# Designing an antibody Fv against an HTH arsR-type domain-containing protein

The target is an HTH arsR-type domain-containing protein from Pseudomonadota: MTRIPKEKIISASEGLRAIAHEVRLSVLCNLLNGPMCVQELMEATGAAQSNLSQHLAKMRLMGVICNEKRGQQVYYRIANPAFSELVHALQNIYCPEMCKIAVKEG

The starting Fv, numbered sequentially along each chain: VH: QVQLKESGPGLVQPSQTLSLTCTVSGFSLTFHIDNWVRQATGRGLEWMGGVVSEIFKSYNSALKSRLTITRDTSKSQVFLKMHSLQSEDTATYYCARIGFDEEGFPLGMDAWGQGTTVTVSS VL: DIQMTQSPASLSASLGETVTIECRASEDVENLLAWYQQKPGKSPQLLIYNADKLATGVPSRFSGSGSGTQYSLKINSLQSEDVASYFCQHIWSPHMTFGGGTKLELK

Backbone model:
């Protein structure tokens, strides 16, 4: 029987709170399919650029996502591949359609 | 009332290990990024590192090999441990927090400790 | 890491003047930029966050502006209590570097 130290449980709680927002969850769902730039994330989430930039900042600062440069653009990806498994588990718990991409462009 | 207070030795010898404690009150360390920043006399501010959680910590690249930042949220304390001190490590050391608003937007370092001066004798 | 360059490094101005301090980031920081005031012998205090938002209790004579890689702090109608060092900082990524600082003095 393995016991998790209390501080590690608190850290896990903080990590979950870092993603607990409709915009931030939508970002994660879209990143399951690979890296995306800000423009693609705006279209996928429906968030305005300034609003999305703030959510991305929290996710970067909390270690949920990281960036990589591709030419002149910055792309985002999920920082820890195991975190993708967490997002999949959330889909299984709450709704298989949770990560449905709702792109309404034309 | 939000308060942060640094404590530790004021004078240390070269090659020794620095141990500092930041004790906070008026807020919970959870849901904040807890940072250490230092400032040599007459110089600018140098971000040293920050801790978000047990598994996510970030360090200044120049200090990473000898710096460890930890926290104990139940005791409202943030710790700094830095090995292999040299005279260039003489500075005032601050702890500072970054909070987030209700939307999750970062607020900058909105609360700072008073600082503690550490002198590394030659 | 994102490098932050402040200018000028020092500045002398008279009471009532308007002063401007510049901060350039080596990369776009998307308005995730803060300004701090550090009075002599004191800890830094947050003045501005998100490039242009005043922190609680900060006088309205302080304002921030900019976007992308270029940001400014403006102090209208300089007061004697504004004698301090001023620092910019990005918080775009976990490596939250500071600018080199600007020391403001009265003439």
């Amino acid at each position: 029987m393995t016991r998790i130290p209390k501080e590690k449980i608190i850290s896990a709680s903080e990590g979950l709170r870092a993603i607990a927002h409709e915009v931030r969850l939508s970002v994660l769902c879209n990143l399951l399919n690979g890296p995306m730039c800000v423009q693609e994330l705006m279209e996928a989430t429906g968030a305005a650029q300034s609003n999305l930039s703030q959510h991305l900042a929290k996710m970067r600062l909390m270690g949920v996502i990281c960036n990589e440069k591709r030419g002149q653009q910055v792309y985002y990806r999920i920082a820890n591949p195991a975190f993708s498994e967490l997002v999949h588990a959330l889909q299984n718990i709450y709704c298989p359609e949770m990560c449905k991409i709702a792109v309404k462009e034309g | 009332q939000v308060q942060l207070k640094e404590s530790g030795p004021g004078l240390v010898q070269p090659s020794q290990t620095l141990s500092l404690t930041c004790t906070v009150s008026g807020f919970s360390l959870t849901f904040h990024i807890d940072n250490w920043v230092r400032q040599a006399t007459g110089r600018g501010l140098e971000w040293m590192g920050g801790v978000v959680s047990e598994i996510f910590k970030s360090y200044n690249s120049a200090l990473k090999s000898r710096l460890t930042i930890t926290r104990d949220t139940s005791k409202s304390q943030v710790f700094l441990k830095m090995h292999s001190l040299q005279s260039e490590d003489t500075a005032t050391y601050y702890c500072a927090r970054i909070g987030f608003d209700e939307e999750g937007f970062p607020l900058g370092m909105d609360a700072w400790g008073q600082g503690t001066t550490v002198t590394v004798s030659s | 890491d994102i490098q932050m360059t402040q200018s000028p490094a020092s500045l002398s101005a008279s009471l009532g003047e308007t002063v401007t301090i510049e901060c350039r980031a080596s990369e776009d920081v998307e308005n995730l930029l803060a300004w701090y005031q550090q009075k002599p012998g004191k800890s830094p205090q947050l003045l501005i966050y998100n490039a242009d938002k005043l922190a609680t209790g900060v006088p309205s004579r302080f304002s921030g502006s900019g976007s992308g890689t270029q940001y400014s702090l403006k102090i209208n109608s300089l007061q004697s209590e504004d004698v301090a060092s001023y620092f910019c900082q990005h918080i775009w990524s976990p490596h939250m570097t500071f600018g080199g600082g600007t020391k403001l003095e009265l003439k």

Every structure and outcome here comes from prediction, and none has been measured.

## Contacts around target Q54 and M62

The first variant carries light-chain N50H, at a CDR-L2 asparagine that hydrogen-bonds to target Q54. It ranks level with the starting design, which remains the current lead. Histidine keeps the bond and rests its ring against Q54, so it seems to do the same polar job.

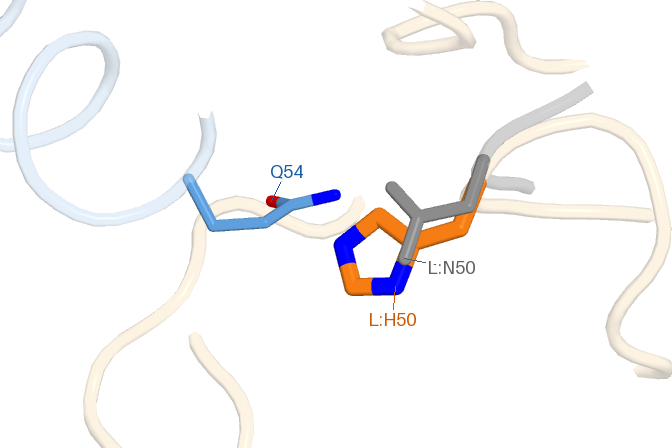
Light-chain N50H beside target Q54, with the old side chain in gray, the new one in orange and target residues in blue. Only one of the repeated predictions is pictured each time, with dashes for its possible hydrogen bonds; a bond that most other predictions lack is treated as absent in the text.

Heavy-chain F56V shrinks a CDR-H2 phenylalanine that lies against target M62 and G63. The ranking hardly moves, and F56 stays. Valine only grazes those residues, which suggests that the ring's contact contributes little.

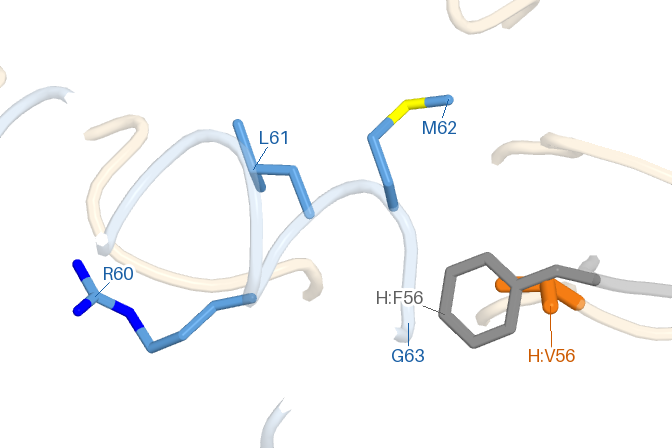
Heavy-chain F56V with target R60, L61, M62 and G63.

In CDR-H3, heavy-chain F100L replaces a ring that leans on target K58 and M62. This variant also ties with the current lead and is set aside. Leucine makes no lasting contact, but the backbone of heavy-chain G104 gains a hydrogen bond to K58, perhaps offsetting the loss.

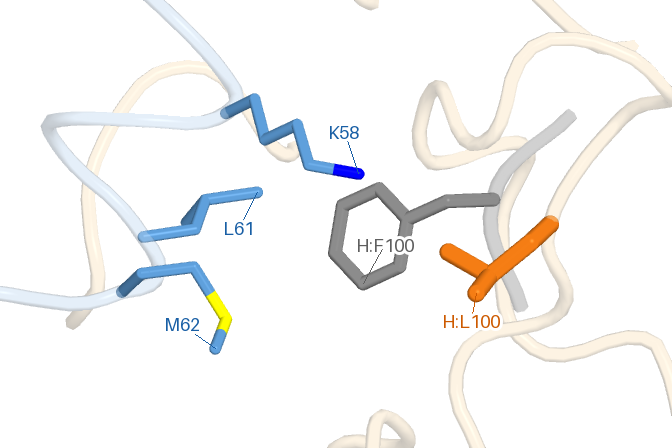
Heavy-chain F100L with target K58, L61 and M62.

## The aromatic residues of CDR-L3, CDR-H1 and CDR-H3

Light-chain I91L and W92L come together. I91 only brushes target L61, while W92 sits against target R60 and N67 and hydrogen-bonds to R60 through its backbone. The pair ranks worse and is dropped. The variant cannot be placed reliably on the target. Losing tryptophan's broad face is a plausible cause, though I91L could be equally responsible.

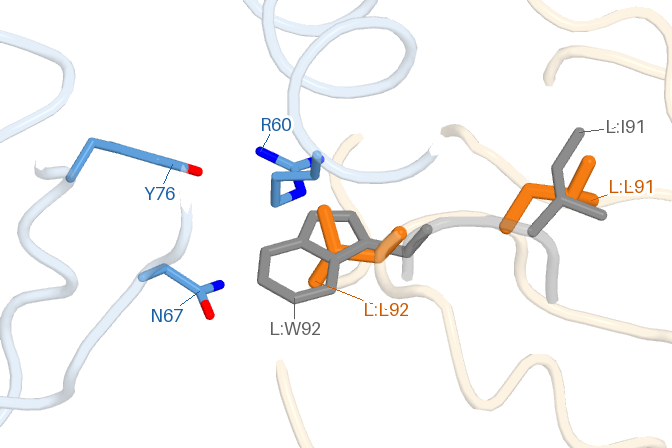
Light-chain W92L and I91L with target R60, N67 and Y76.

Heavy-chain F31T changes a CDR-H1 residue that touches target E14 and R17, with a backbone hydrogen bond to E14. The variant is superior by the score and becomes the current lead. Threonine holds no consistent contact, so the contacts do not explain the gain. A small polar group may simply suit this charged patch better than a hydrophobic ring.

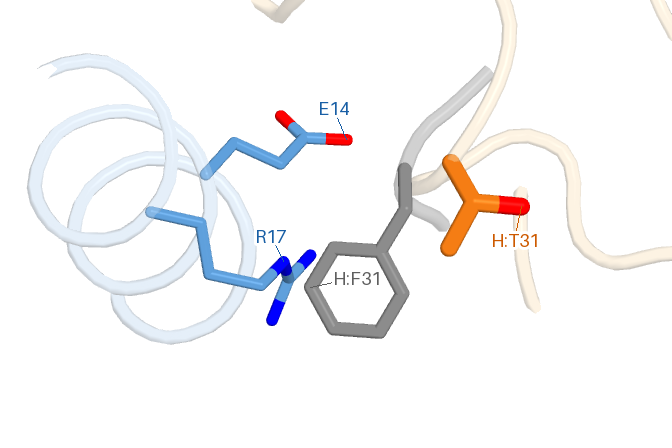
Heavy-chain F31T with target E14 and R17.

Heavy-chain F105T makes the same exchange in CDR-H3, where the ring rests on target Q54 and H55. The score is essentially unchanged, and F105 is retained. Threonine gives up H55 but hydrogen-bonds to Q54, apparently an even trade.

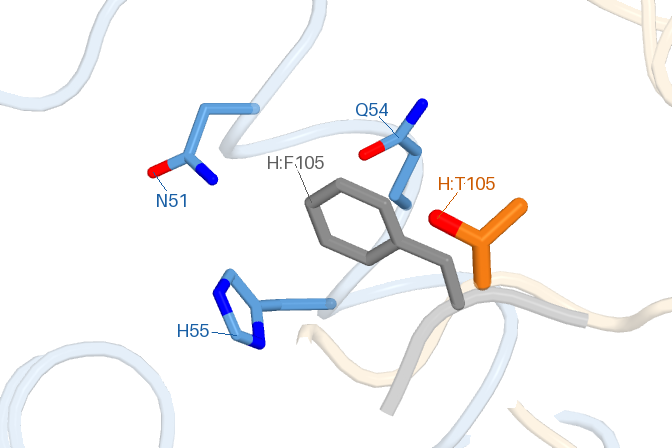
Heavy-chain F105T with target N51, Q54 and H55.

## The target helix from Q54 to M62

The next variant combines heavy-chain F100I with light-chain N50D and I91L. In the current lead, F100 meets target K58, L61 and M62, while N50 and I91 just reach target Q54 and L61, respectively. It ranks far worse and is discarded. No dependable binding arrangement is predicted. Both variants containing I91L share this problem, which casts suspicion on that mutation without isolating it.

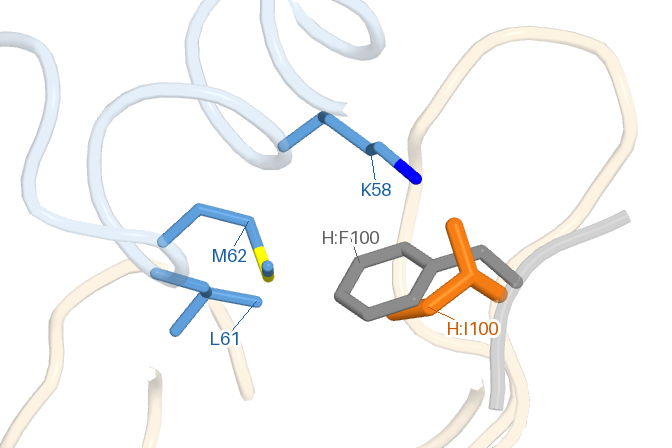
Heavy-chain F100I with target K58, L61 and M62, the variant overlaid on the earlier design's pose.

Heavy-chain G104K adds a long, positive side chain where glycine skims target R24, Q54 and K58. The result is inferior by the score, so glycine stays. The lysine finds no stable partner. It may be repelled by R24 and K58, or the loop may need glycine's backbone flexibility.

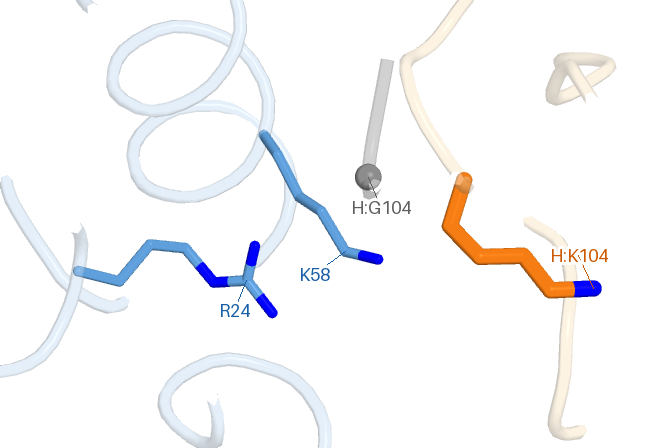
Heavy-chain G104K with target R24 and K58.

Heavy-chain V52T is paired with light-chain W92Y. V52 contacts target M62, and W92 now lies across target R60, N67 and V74. The variant ranks on a par with the current lead, and neither mutation is kept. T52 retains M62 and adds a hydrogen bond to the backbone of target L61. Y92 keeps the R60 contacts and hydrogen-bonds to target N67 and Y76, suggesting that another aromatic can fill tryptophan's role.

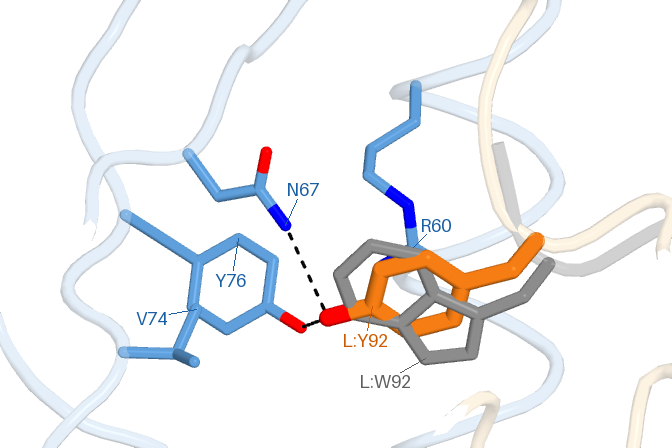
Light-chain W92Y with target R60, N67, V74 and Y76.

## The target's N-terminal helix and the light-chain edge

Heavy-chain L29P and E54S arrive with light-chain S93D. L29 and S93 make only glancing contact with target E14 and L61, respectively. E54 hydrogen-bonds through its backbone to target S11, but also presses against the like-charged target E7.

This combination ranks better, and all three mutations enter the current lead. S54 keeps the backbone bond and adds a side-chain bond to S11. P29 has no regular contact, and D93 lies at the fringe of target R60 and L61. Relief of the repulsion with E7 is a reasonable explanation, but the credit cannot be divided among the three.

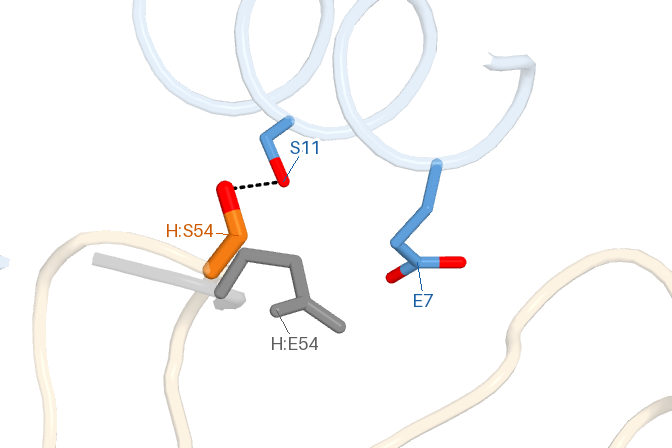
Heavy-chain E54S with target E7 and S11.

Light-chain E30Q removes the charge from a CDR-L1 glutamate that hydrogen-bonds to target S53. The variant is far inferior by the score, and E30 stays. Glutamine keeps the bond, so that contact does not account for the drop. Nearby, light-chain W92 shifts from target N67 and V74 toward A57 and Y76, and light-chain D93 gains a salt bridge with target R60. The negative charge at position 30 may help seat the light chain on this side of the target.

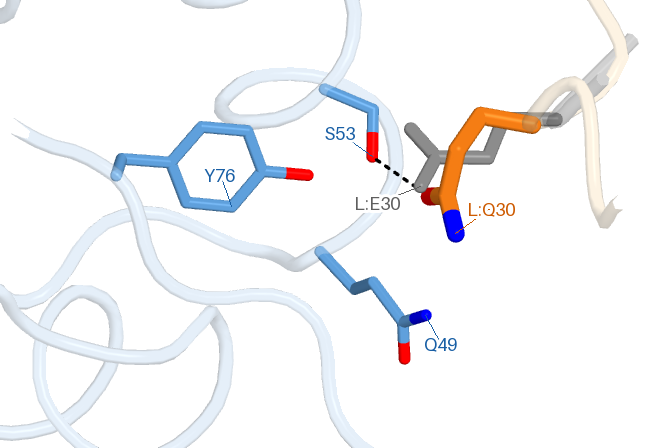
Light-chain E30Q with target Q49, S53 and Y76.

Light-chain W92M puts a flexible chain in place of the ring that spans target R60, N67 and V74. It ranks worse and is not adopted. Methionine preserves the R60 contacts but misses N67 and V74, and light-chain P94 loses target L61. Taken with the tyrosine variant, this suggests that the position needs a broad aromatic side chain to reach the target's strands.

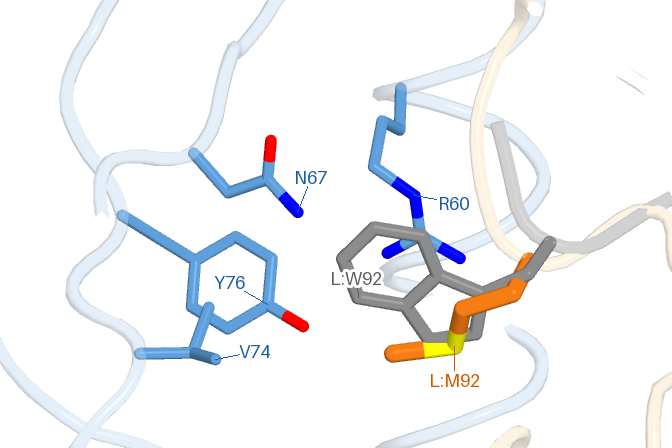
Light-chain W92M with target R60, N67, V74 and Y76.

## CDR-H2 and the neighboring loops

Heavy-chain V52T returns, this time with heavy-chain I55D. V52 rests on target M62, while I55 has no persistent contact. The pair ranks better and is carried forward as the current lead.

T52 still meets M62, and D55 just brushes target S11. The larger change is next door, where heavy-chain T30, T31 and S53 all gain hydrogen bonds to target E14, while heavy-chain S54 loses its backbone bond to S11. Hydroxyl groups are good partners for a carboxylate, so this cluster may explain the gain, though neither mutation is tested alone.

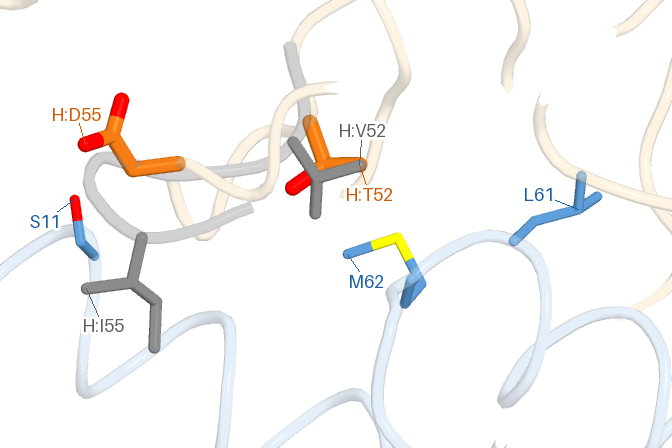
Heavy-chain V52T and I55D with target S11, L61 and M62.

Another variant joins heavy-chain F105S and P106L with light-chain E30K. The original residues contact target Q54, L61 and S53, respectively. It ranks far worse, leaving the current lead in place.

S105 makes only faint contact, while L106 spreads over target A57, K58 and L61 and forms a backbone hydrogen bond to Q54. K30 touches S53 without hydrogen-bonding, and light-chain W92 again leaves target N67. The charge reversal is a likely contributor, given E30Q, but the CDR-H3 mutations may also cost something.

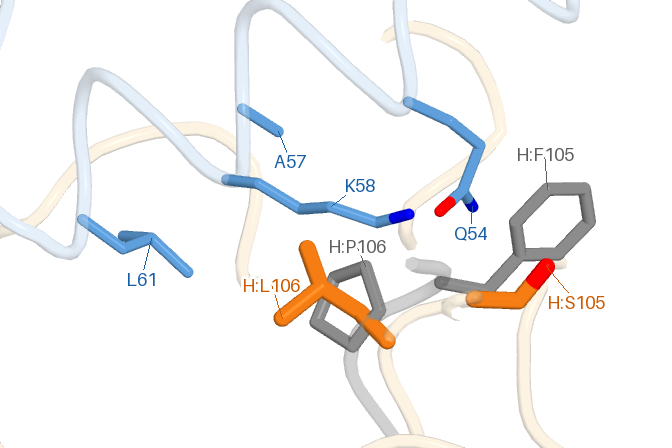
Heavy-chain P106L and F105S with target Q54, A57, K58 and L61.

Heavy-chain S54H enlarges a serine that now sits against target E14. By the score it is inferior, and serine stays. Histidine touches target E14, G15 and M62 and hydrogen-bonds to the M62 backbone, but heavy-chain T73 in the framework loses its backbone bond to target E7. The extra bulk may nudge the heavy chain out of position despite the added contacts.

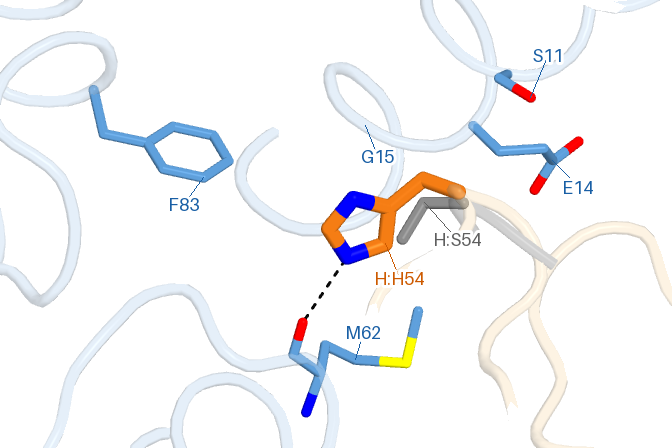
Heavy-chain S54H with target S11, E14, G15, M62 and F83.

Heavy-chain I33Y is combined with light-chain N50D. I33 lies against target L61, and N50 only grazes target Q54. This variant ranks far worse and is dropped. Y33 fails to keep the L61 contact, D50 hydrogen-bonds to Q54, and the bond from heavy-chain T73 to target E7 is again absent. Losing a snug aliphatic pairing could explain the result, but N50D also appears in an earlier variant that ranks far worse, so the blame is unresolved.

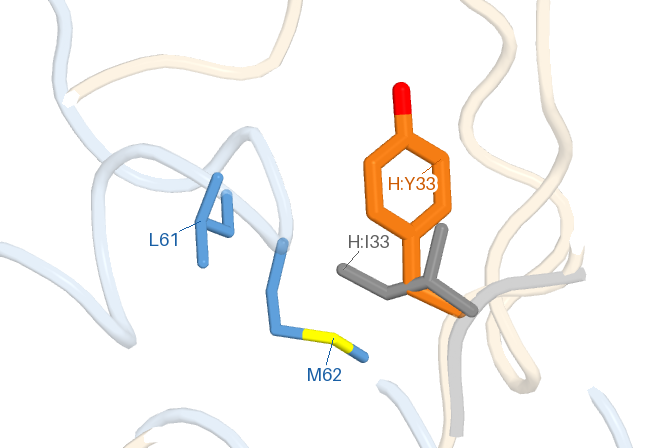
Heavy-chain I33Y with target L61 and M62.

## Around target E7, S11 and E14

Heavy-chain S53F replaces a serine that touches and hydrogen-bonds to target E14. The variant is far inferior by the score, so S53 is retained. Phenylalanine contacts target I10 and E14 and makes a backbone bond to S11, but its ring cannot hydrogen-bond to the carboxylate. Heavy-chain T30 also loses its bond to E14, and heavy-chain T73 its backbone bond to E7. A bulky hydrophobic group probably disrupts the hydroxyl cluster.

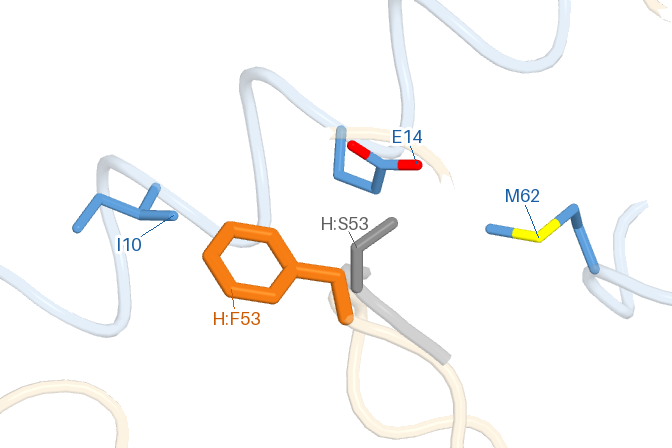
Heavy-chain S53F with target I10, E14 and M62.

Heavy-chain D55Y comes with light-chain D93N. Both aspartates are peripheral, D55 near target S11 and D93 near target R60 and L61. The variant ranks even with the current lead and is not kept.

Y55 lies along target E7, I10 and S11, while N93 remains marginal. Heavy-chain S54 regains its backbone bond to S11, but heavy-chain T73 loses its backbone bond to E7, and light-chain E27 its salt bridge with target K69. The gains and losses may cancel, and neither aspartate looks essential.

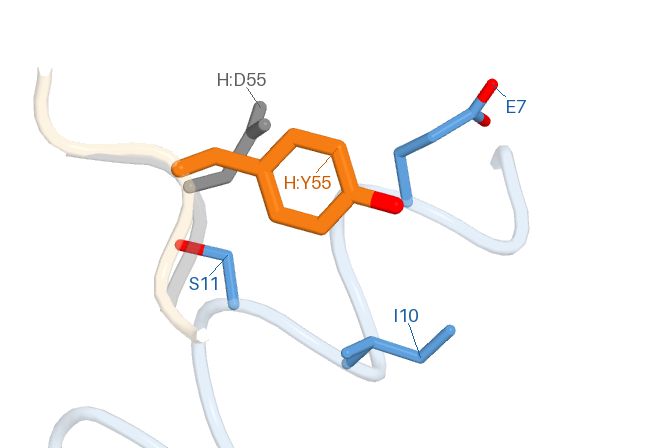
Heavy-chain D55Y with target E7, I10 and S11.

## The whole interface

The best design carries heavy-chain L29P, F31T, V52T, E54S and I55D, plus light-chain S93D. It ranks far better than the starting Fv, and its interface is predicted with confidence.

Its sequence is: VH: QVQLKESGPGLVQPSQTLSLTCTVSGFSPTTHIDNWVRQATGRGLEWMGGVTSSDFKSYNSALKSRLTITRDTSKSQVFLKMHSLQSEDTATYYCARIGFDEEGFPLGMDAWGQGTTVTVSS VL: DIQMTQSPASLSASLGETVTIECRASEDVENLLAWYQQKPGKSPQLLIYNADKLATGVPSRFSGSGSGTQYSLKINSLQSEDVASYFCQHIWDPHMTFGGGTKLELK

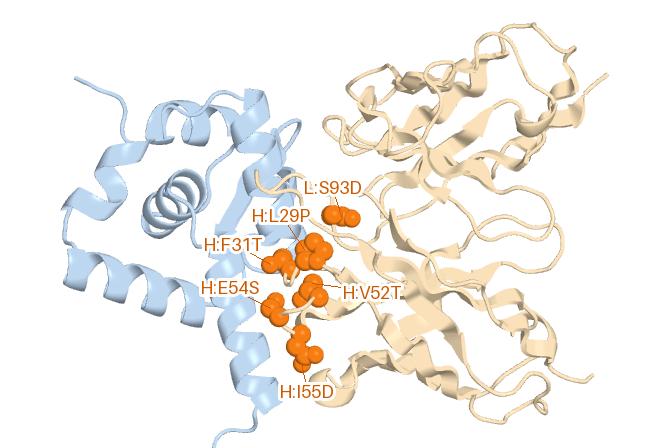
The final complex, with the target in pale blue, the binder in pale orange and the side chains that differ from the start as orange spheres.

On the target's N-terminal helix, the predictions favor small, polar side chains. Heavy-chain T30, T31 and S53 hydrogen-bond to target E14, with S54 close alongside. Large rings at heavy-chain 31, 53 or 54 all rank below the smaller residue, even when they touch more of the target. An acid pressed against target E7 is probably best avoided too.

In the middle, target L61 and M62 offer a hydrophobic patch, met by heavy-chain I33, T52, F56, F100 and P106 and by light-chain P94. There is some freedom here, since valine at heavy-chain 56 and leucine at 100 are each tolerated, as is threonine at nearby 105. The predictions favor glycine over lysine at heavy-chain 104, beside target R24 and K58. Heavy-chain I33Y and light-chain I91L and N50D deserve caution, although they appear only in combinations.

On the light-chain side, the predictions favor an aromatic at position 92, reaching from target R60 to the strands around N67, and a glutamate at position 30, beside target S53. Keep that negative charge, since even the similarly shaped glutamine ranks far worse.